Biochemist: An exposed phenylalanine sits amid a greasy patch on our target, a flavodoxin domain-containing protein from Bacillota. Facing it is a 67-residue helical minibinder.

The target sequence, possibly one domain of the protein, is: MSRVIIYKSKTGHTERYARMLSKELNIPCYSYNDAKVSENDEIIFLSYIYAYKIMGLSKILKRYKVKVIIAVGALAYSKDYLNTLKDANNIKLPFFYLRGGIDYSKLNFFFRKFLPVIGKGIAKDDKELLNLFKNGGDFVTKDNLNEVLNYLK

The starting binder is: METPEEREERRELVEDAKELASLVKALFRIQKSAGIRRVAEEAKADFREEKEKTGYEEFDELIRMLD

Predicted complex (target, then binder):
Amino acid sequence: MSRVIIYKSKTGHTERYARMLSKELNIPCYSYNDAKVSENDEIIFLSYIYAYKIMGLSKILKRYKVKVIIAVGALAYSKDYLNTLKDANNIKLPFFYLRGGIDYSKLNFFFRKFLPVIGKGIAKDDKELLNLFKNGGDFVTKDNLNEVLNYLK
Amino acid sequence: METPEEREERRELVEDAKELASLVKALFRIQKSAGIRRVAEEAKADFREEKEKTGYEEFDELIRMLD
Repeated sequence: MSRVIIYKSKTGHTERYARMLSKELNIPCYSYNDAKVSENDEIIFLSYIYAYKIMGLSKILKRYKVKVIIAVGALAYSKDYLNTLKDANNIKLPFFYLRGGIDYSKLNFFFRKFLPVIGKGIAKDDKELLNLFKNGGDFVTKDNLNEVLNYLK
Repeated sequence: METPEEREERRELVEDAKELASLVKALFRIQKSAGIRRVAEEAKADFREEKEKTGYEEFDELIRMLD
């Protein structure tokens, strides 16, 4: 029996967390598209959030023994947000949220143009949320892994 | 006649726009708010402008996706 990390990353934040976790646990990690793992391996799955969906989740649950699901998103953690994610993805496994960010240099033309507009549409008077969607941010840090590492060690 | 390079540029532009349209549609499905509806209307206006600039009919489908 071996544990492996599979990650699905779009703009790099999820990959950074996966590599940190791999180093801390001393286990291999693979990109979702290049994963060469056994069906009998125990999977720690990390993926990014797109409109409340954890990308690639349904496919990986059907194919492998997933033990832990870790979602990476730009929004600050809240209990309500975590519960919304659980419901939207029908989560029935141990579930953690890690704050990633928004890197405008990695976004396509339409996203760069429209994220500020989306921020206005969802933020109301939340200045931090408006600023995040206008200017981006990077919240990846090893300390965010503490809870996940306590669970997995 | 559309060159291979122009065809690839068209495909990339349309796929990038479709990614935005999909996000907005998913947000509206979950959060049926006036704020998200306004985002959808602004995205449709931008797709109409892109259709006028490029002539790419794919933008008509993206506009309908947000209706």

Structural biologist: That residue is the target's Phe110, and the binder covers the patch mainly with its first two helices. Every structure and effect here comes from a computed prediction of the interface, not a measurement. Each variant is compared with the template, the best design so far.

Biochemist: Binder Leu20, in helix 1, rests against target Phe110, Phe111 and Phe114. Is the p.Leu20Val variant predicted to bind worse?

Structural biologist: Yes, worse. Valine reaches the same rings, though binder Asp16 loses Phe110. The shorter side chain probably fills this aromatic hollow less well.

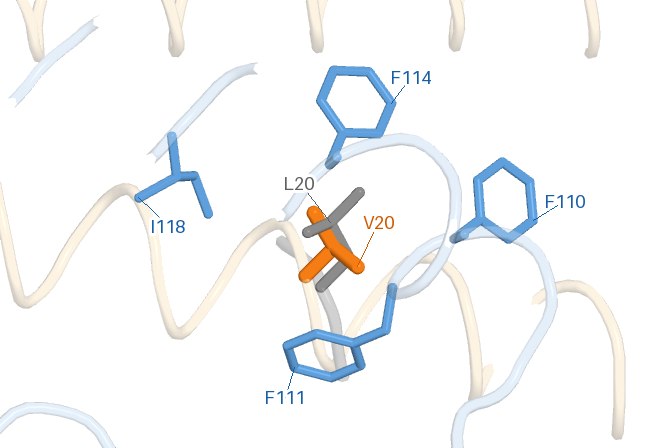
The p.Leu20Val swap by target Phe110, Phe111 and Phe114, with the old side chain gray, the new one orange and target residues blue. In every panel, a dashed line is a polar contact in that particular model; the text goes by what most predictions agree on, which may be fewer bonds.

Biochemist: Binder Ile36, in helix 2, touches target Ile122. Could p.Ile36Met give a tighter predicted hold?

Structural biologist: No, the modelled hold stays similar, so the template stands. Methionine also meets Ile122, and binder Glu42 picks up target Phe114 without evident benefit.

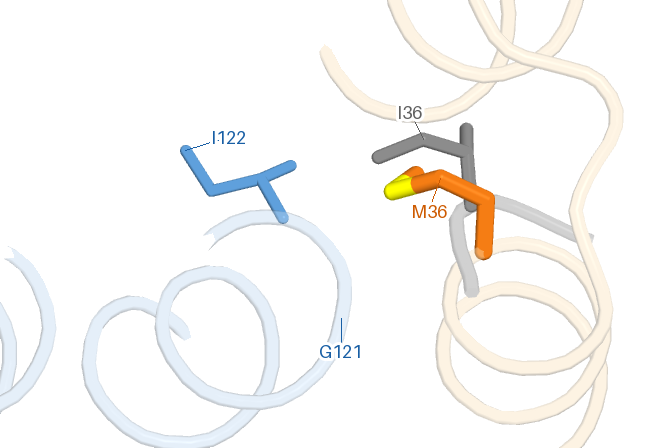
The p.Ile36Met swap beside target Gly121 and Ile122.

Biochemist: Binder Glu19, in helix 1, forms a salt bridge with target Lys10, a backbone hydrogen bond with Tyr50 and a hydrogen bond with Asn108, while leaning on Tyr50 and Phe111. Is p.Glu19Val a weaker or stronger partner in the prediction?

Structural biologist: Weaker, it appears. Valine keeps the ring contacts but none of the polar ones, which may explain the computed loss. The binder shifts, and its Asp16 takes up bonds to Lys10 and Tyr50, while its Leu20 loses Phe111 and its Leu23 loses Tyr50.

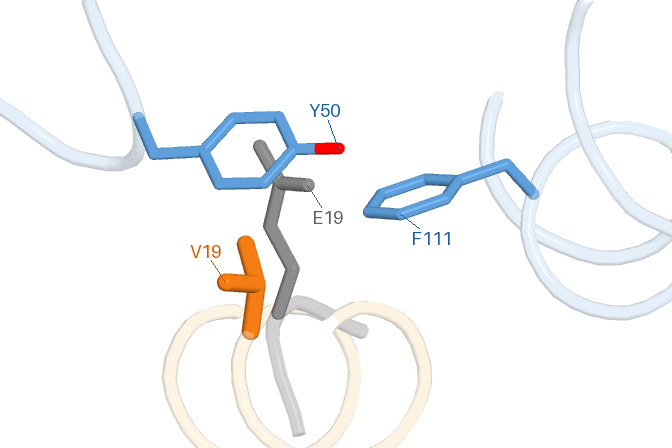
The p.Glu19Val swap by target Tyr50 and Phe111, with the old binder laid onto the new pose.

Biochemist: Binder Val39, in helix 2, sits against target Val117 and Ile118. Does p.Val39Leu compromise predicted binding relative to the template?

Structural biologist: Yes, it does. Leucine keeps those partners and binder Glu42 gains target Phe114, but binder Ile36 loses target Ile122. The extra bulk may prop the helix away.

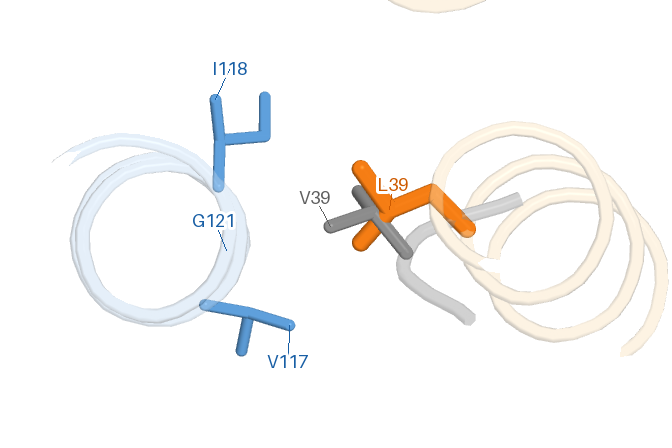
The p.Val39Leu swap near target Val117, Ile118 and Gly121.

Biochemist: Take p.Glu19Ile, p.Ile36Val and p.Glu50Lys together. Binder Glu19 has its polar network, Ile36 meets target Ile122, and Glu50 in helix 2 meets target Phe110. Is this variant expected to bind worse?

Structural biologist: Yes, far worse, and the prediction cannot place the binder reliably. Isoleucine at 19 may share valine's problem, but I cannot separate the swaps.

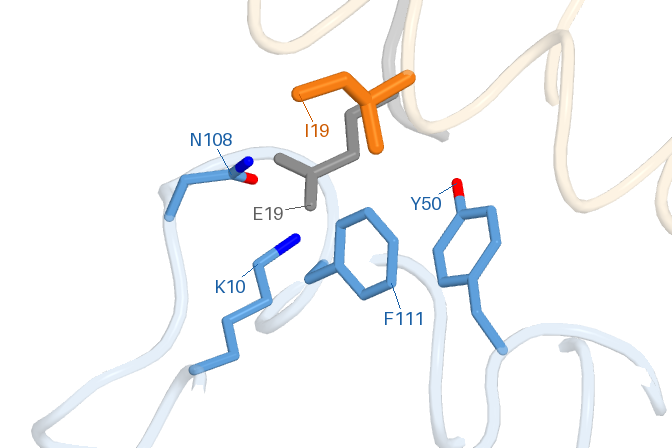
The p.Glu19Ile swap by target Lys10, Tyr50, Asn108 and Phe111, with the variant laid onto the earlier pose.

Biochemist: Binder Ser33, in a loop, grazes target Gly121, and binder Val39 meets Val117 and Ile118. Could p.Ser33Gln with p.Val39Met tighten the modelled hold?

Structural biologist: No, the predicted hold is far looser, with no trustworthy arrangement to inspect. Crowding at 39 would fit the leucine result, though the glutamine could contribute.

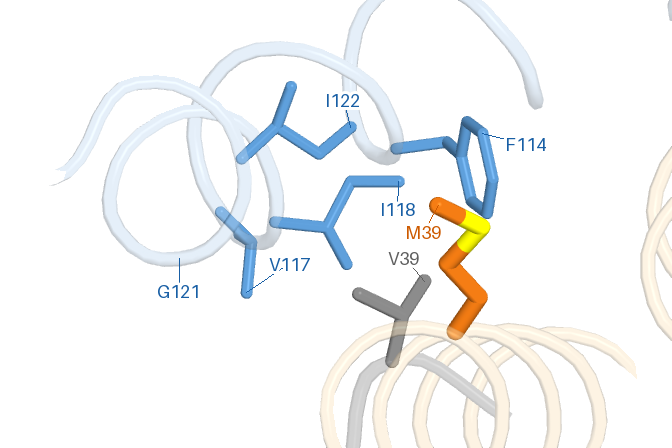
The p.Val39Met swap among target Phe114, Val117, Ile118 and Ile122.

Biochemist: Back to binder Ile36, against target Ile122. Is p.Ile36Leu a weaker or stronger predicted partner?

Structural biologist: Apparently neither, so the starting design remains the template. Leucine keeps that contact, as seems reasonable for a side chain of similar size and greasiness.

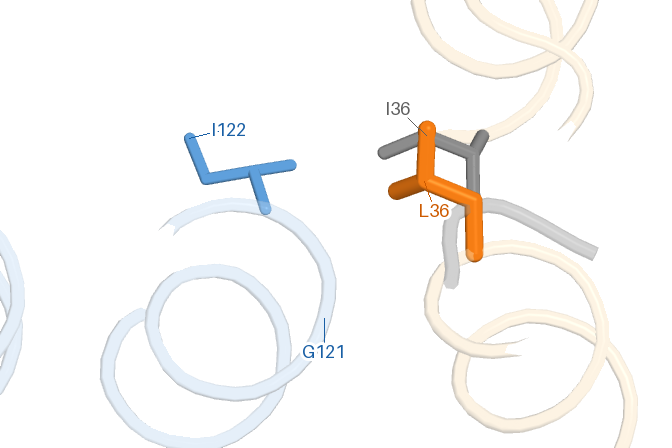
The p.Ile36Leu swap beside target Gly121 and Ile122.

Biochemist: Binder Asp46, in helix 2, lies against target Lys113 and Phe114, forming a salt bridge with the lysine. Does p.Asp46Phe compromise computed binding?

Structural biologist: No, it's a predicted improvement and becomes the template. The ring keeps both neighbours and adds target Phe109 and Phe110. Elsewhere, binder Gln31 hydrogen-bonds to target Tyr52, and binder Glu42 reaches Phe114. Covering the aromatic cluster probably outweighs the lost salt bridge.

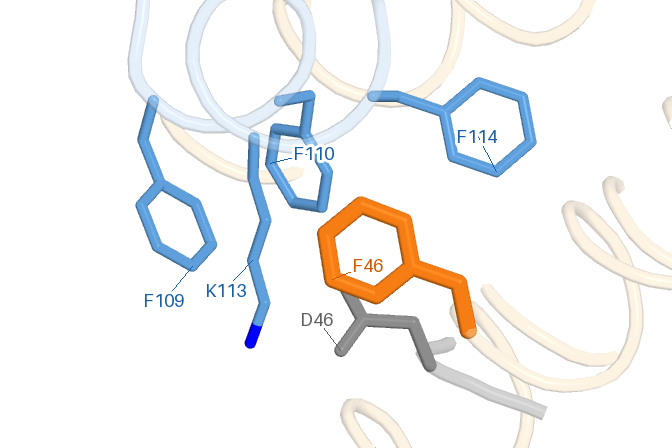
The p.Asp46Phe swap among target Phe109, Phe110, Lys113 and Phe114.

Biochemist: On this template, binder Ile36 still touches target Ile122. Is p.Ile36Met expected to bind worse here?

Structural biologist: No, better in the prediction, and it is carried forward. Methionine only brushes Gly121 and Ile122, while binder Val24 gains target Phe114. The local contacts don't explain the gain, and since this swap is neutral alongside Asp46, its value seems to depend on the background.

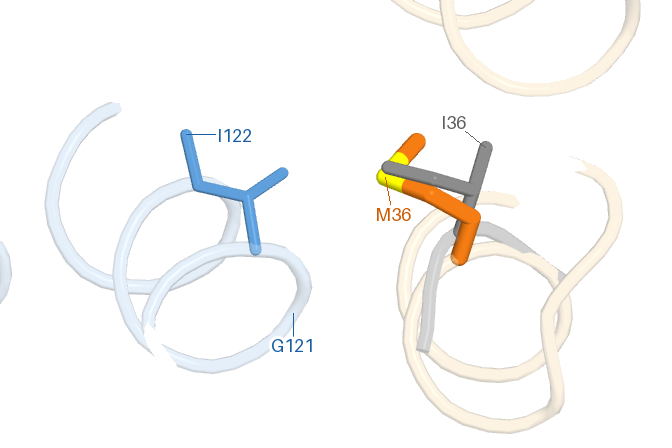
The p.Ile36Met swap near target Gly121 and Ile122.

Biochemist: In binder helix 1, Ile30 touches target Tyr52. Ser22 has no lasting contact, nor does Glu52 in helix 2. Could p.Ser22Ile, p.Ile30Gln and p.Glu52Gly give a tighter predicted hold?

Structural biologist: Yes, a tighter modelled hold, and all three enter the template. Ile22 settles against target Tyr50, Gln30 keeps Tyr52 and adds Thr84, and Gly52 stays out of contact. Binder Ala26 also gains target Ala51, and binder Leu27 gains Ile118. Wider coverage of the tyrosine loop plausibly helps, but no single swap can take the credit.

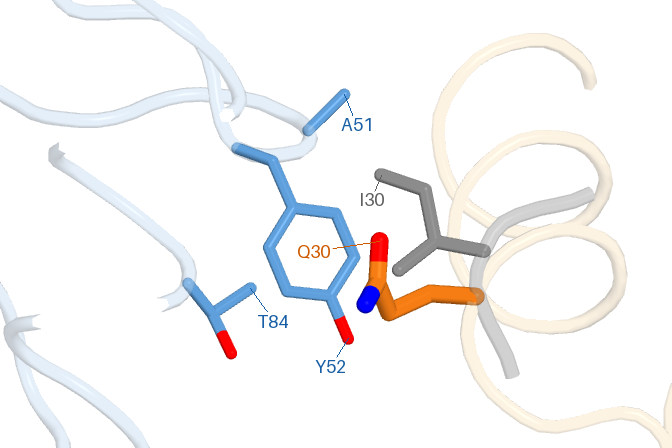
The p.Ile30Gln swap by target Ala51, Tyr52 and Thr84.

Biochemist: Binder Ala17, in helix 1, lies against target Phe110. Is p.Ala17Met modelled as a weaker or stronger partner?

Structural biologist: Much weaker, it appears from the prediction. Methionine still touches Phe110, but binder Leu20 loses that ring, Ile22 loses target Tyr50, and Leu23 trades target Phe111 for Ile118. Alanine's small size probably leaves Phe110 room to nestle in.

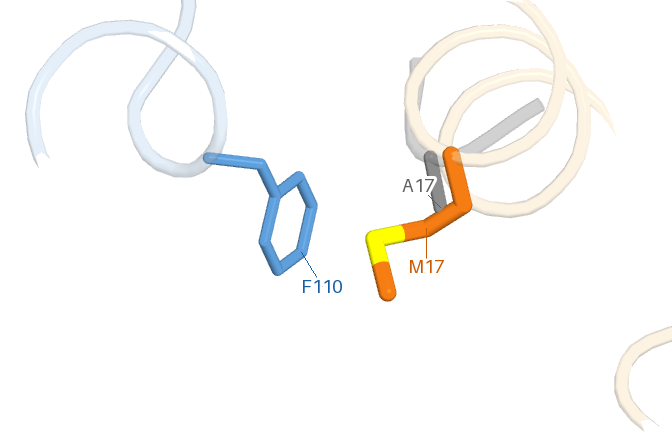
The p.Ala17Met swap beside target Phe110.

Biochemist: In binder helix 2, Ala43 touches target Phe114, and Glu50 touches Phe109 and Phe110. Does p.Ala43Phe with p.Glu50Pro compromise predicted binding?

Structural biologist: Yes, severely. Phe43 still meets Phe114, but Pro50 makes no lasting contact. Binder Val24 moves from Phe114 to Ile118, and Ile22 and Leu23 lose target Tyr50 and Phe111, respectively. The ring may crowd the interface, proline may distort the helix, or both.

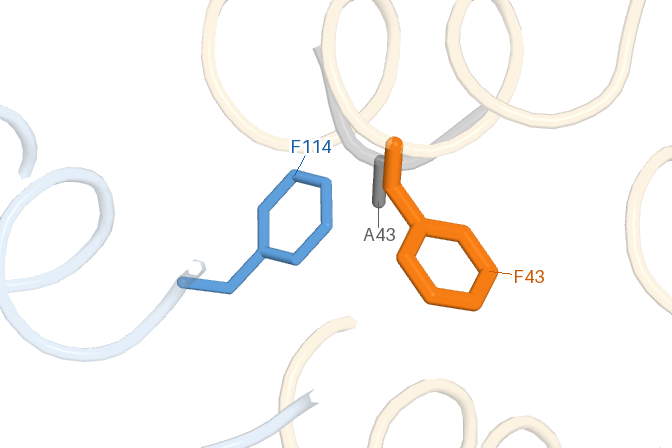
The p.Ala43Phe swap beside target Phe114.

Biochemist: Binder Asp16, Ala17 and Phe46 all border target Phe110. Asp16 also meets Asn108, and Phe46 meets Phe109, Lys113 and Phe114. Is a variant with p.Asp16Ser, p.Ala17Glu and p.Phe46Leu predicted to bind worse?

Structural biologist: Yes, far worse, with a placement too uncertain for reading contacts. I suspect the larger, charged residue at 17, given the methionine result, but the other swaps may matter too.

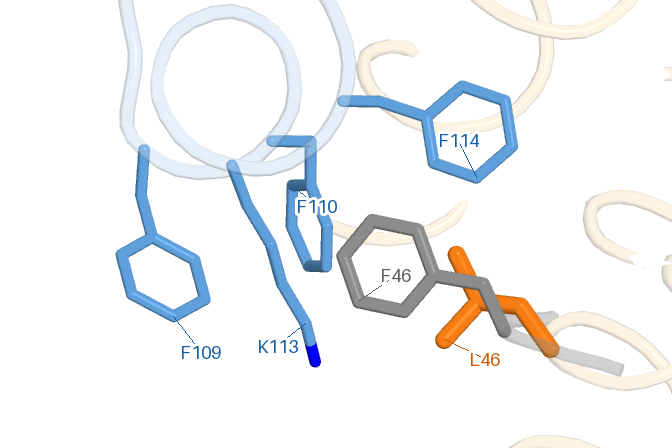
The p.Phe46Leu swap among target Phe109, Phe110, Lys113 and Phe114.

Biochemist: In binder helix 1, Leu13 touches target Phe110, and Leu27 touches Tyr52 and Ile118. Could p.Leu13Thr with p.Leu27Ile tighten the computed hold?

Structural biologist: Yes, the predicted hold is tighter, and the template takes both. Thr13 keeps Phe110, Ile27 only skims Tyr52, Ile118 and Ile122, and binder Val24 gains Ile118. Side chains with less reach may let the helix settle better, though the contacts explain little and neither swap is isolated.

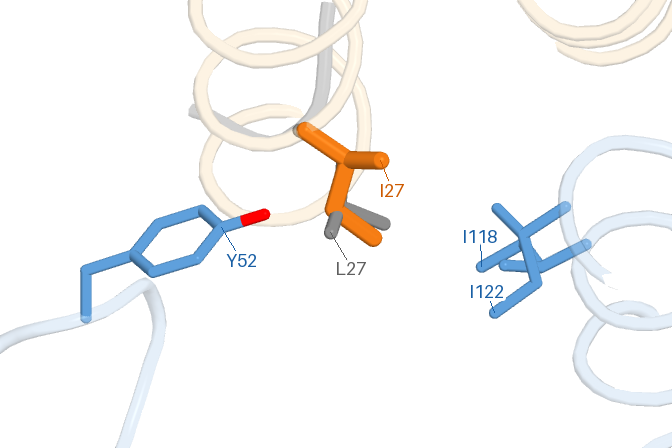
The p.Leu27Ile swap near target Tyr52, Ile118 and Ile122.

Biochemist: Binder Glu19 now has its salt bridge to target Lys10, its backbone hydrogen bond with Tyr50 and contact with Phe111. Is p.Glu19Tyr a weaker or stronger predicted partner?

Structural biologist: Apparently neither, so glutamate stays. Tyrosine lies against Lys10, Tyr50 and Phe111 and preserves the backbone hydrogen bond. The salt bridge therefore seems replaceable. Reach and that hydrogen bond, both missing with valine, may matter more.

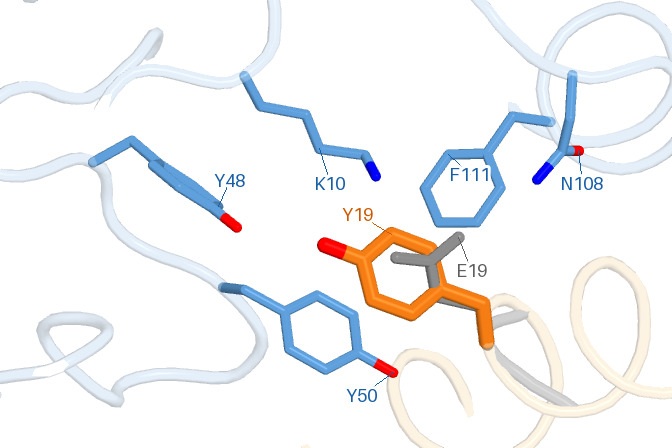
The p.Glu19Tyr swap among target Lys10, Tyr50, Asn108 and Phe111.

Biochemist: Binder Ala17 meets target Phe110, while Gly35 in helix 2 grazes target Gly121. Does p.Ala17Leu with p.Gly35Asn compromise modelled binding?

Structural biologist: Yes, the predicted loss is large. Leu17 keeps Phe110, Asn35 brushes Gly121 and Lys124, and binder Asp16 gains a hydrogen bond to target Asn108. However, binder Leu20, Leu23 and Ala26 lose target Phe110, Phe111 and Tyr52, respectively. That resembles methionine at 17 and suggests crowding, without clearing the asparagine.

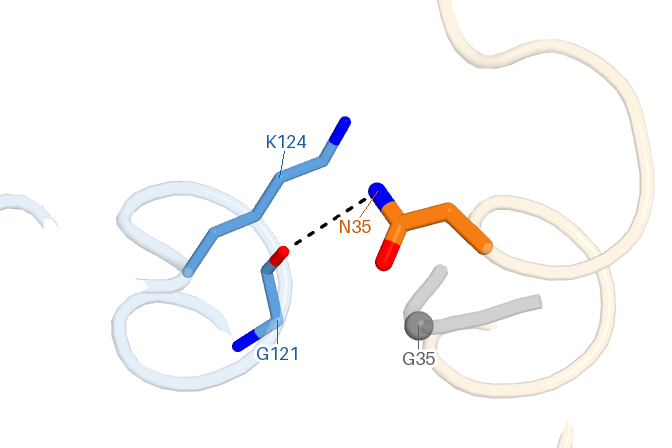
The p.Gly35Asn swap beside target Gly121 and Lys124.

Biochemist: In binder helix 1, Leu23 touches target Ala51 and Phe111, and Gln30 touches Tyr52 and Thr84. Is p.Leu23Phe with p.Gln30Ala expected to bind worse?

Structural biologist: Yes, far worse in the prediction. Phe23 adds target Tyr50 and Ile118, while Ala30 keeps only Tyr52. Binder Glu19 loses Phe111, and binder Ile22 loses Tyr50. The ring may displace its neighbours, and giving up Thr84 may also cost something.

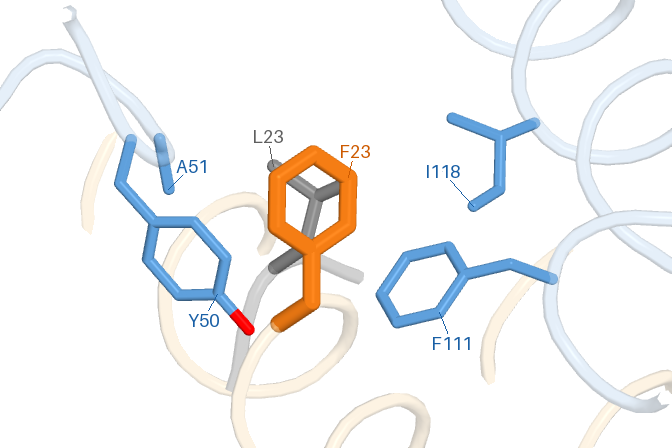
The p.Leu23Phe swap among target Tyr50, Ala51, Phe111 and Ile118.

Biochemist: Which design comes out best overall?

Structural biologist: The one carrying p.Leu13Thr, p.Ser22Ile, p.Leu27Ile, p.Ile30Gln, p.Ile36Met, p.Asp46Phe and p.Glu52Gly. It is predicted to bind far better than the start, with a confidently modelled interface.

Its sequence is: METPEEREERRETVEDAKELAILVKAIFRQQKSAGMRRVAEEAKAFFREEKGKTGYEEFDELIRMLD

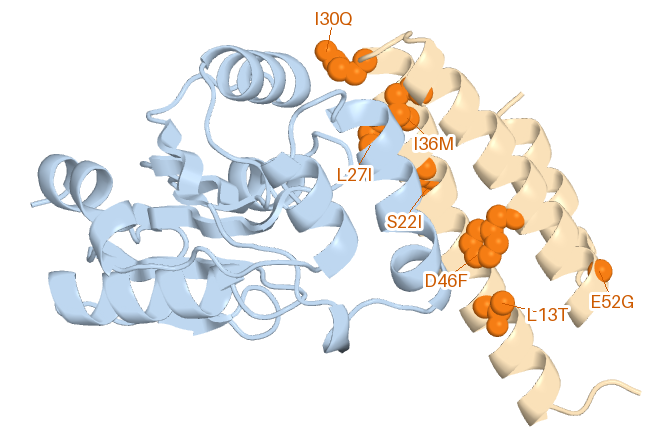
The final complex, with the target pale blue, the binder pale orange and side chains that differ from the start as orange spheres.

Biochemist: So what does this target want from a binder?

Structural biologist: The predictions favor a closely fitted, largely hydrophobic cradle for target Phe109, Phe110, Phe111 and Phe114. On the binder, that means phenylalanine at 46, leucine at 20 and a small alanine at 17, with Thr13, Phe47 and Phe59 also surrounding Phe110. Farther along the target helix, they favor compact valine at binder position 39 and, once Phe46 is present, methionine at 36.

By the target's tyrosine loop, they favor a long residue capable of hydrogen bonding at binder position 19, either glutamate or tyrosine. Ile22 and Gln30 extend the coverage there, though they, like Thr13 and Ile27, are supported only as parts of combinations.

The predictions argue against extra bulk at 17 or 39 and against valine at 19 or 20. Less certainly, because those swaps come with others, they also disfavor phenylalanine at 23 or 43 and proline at 50.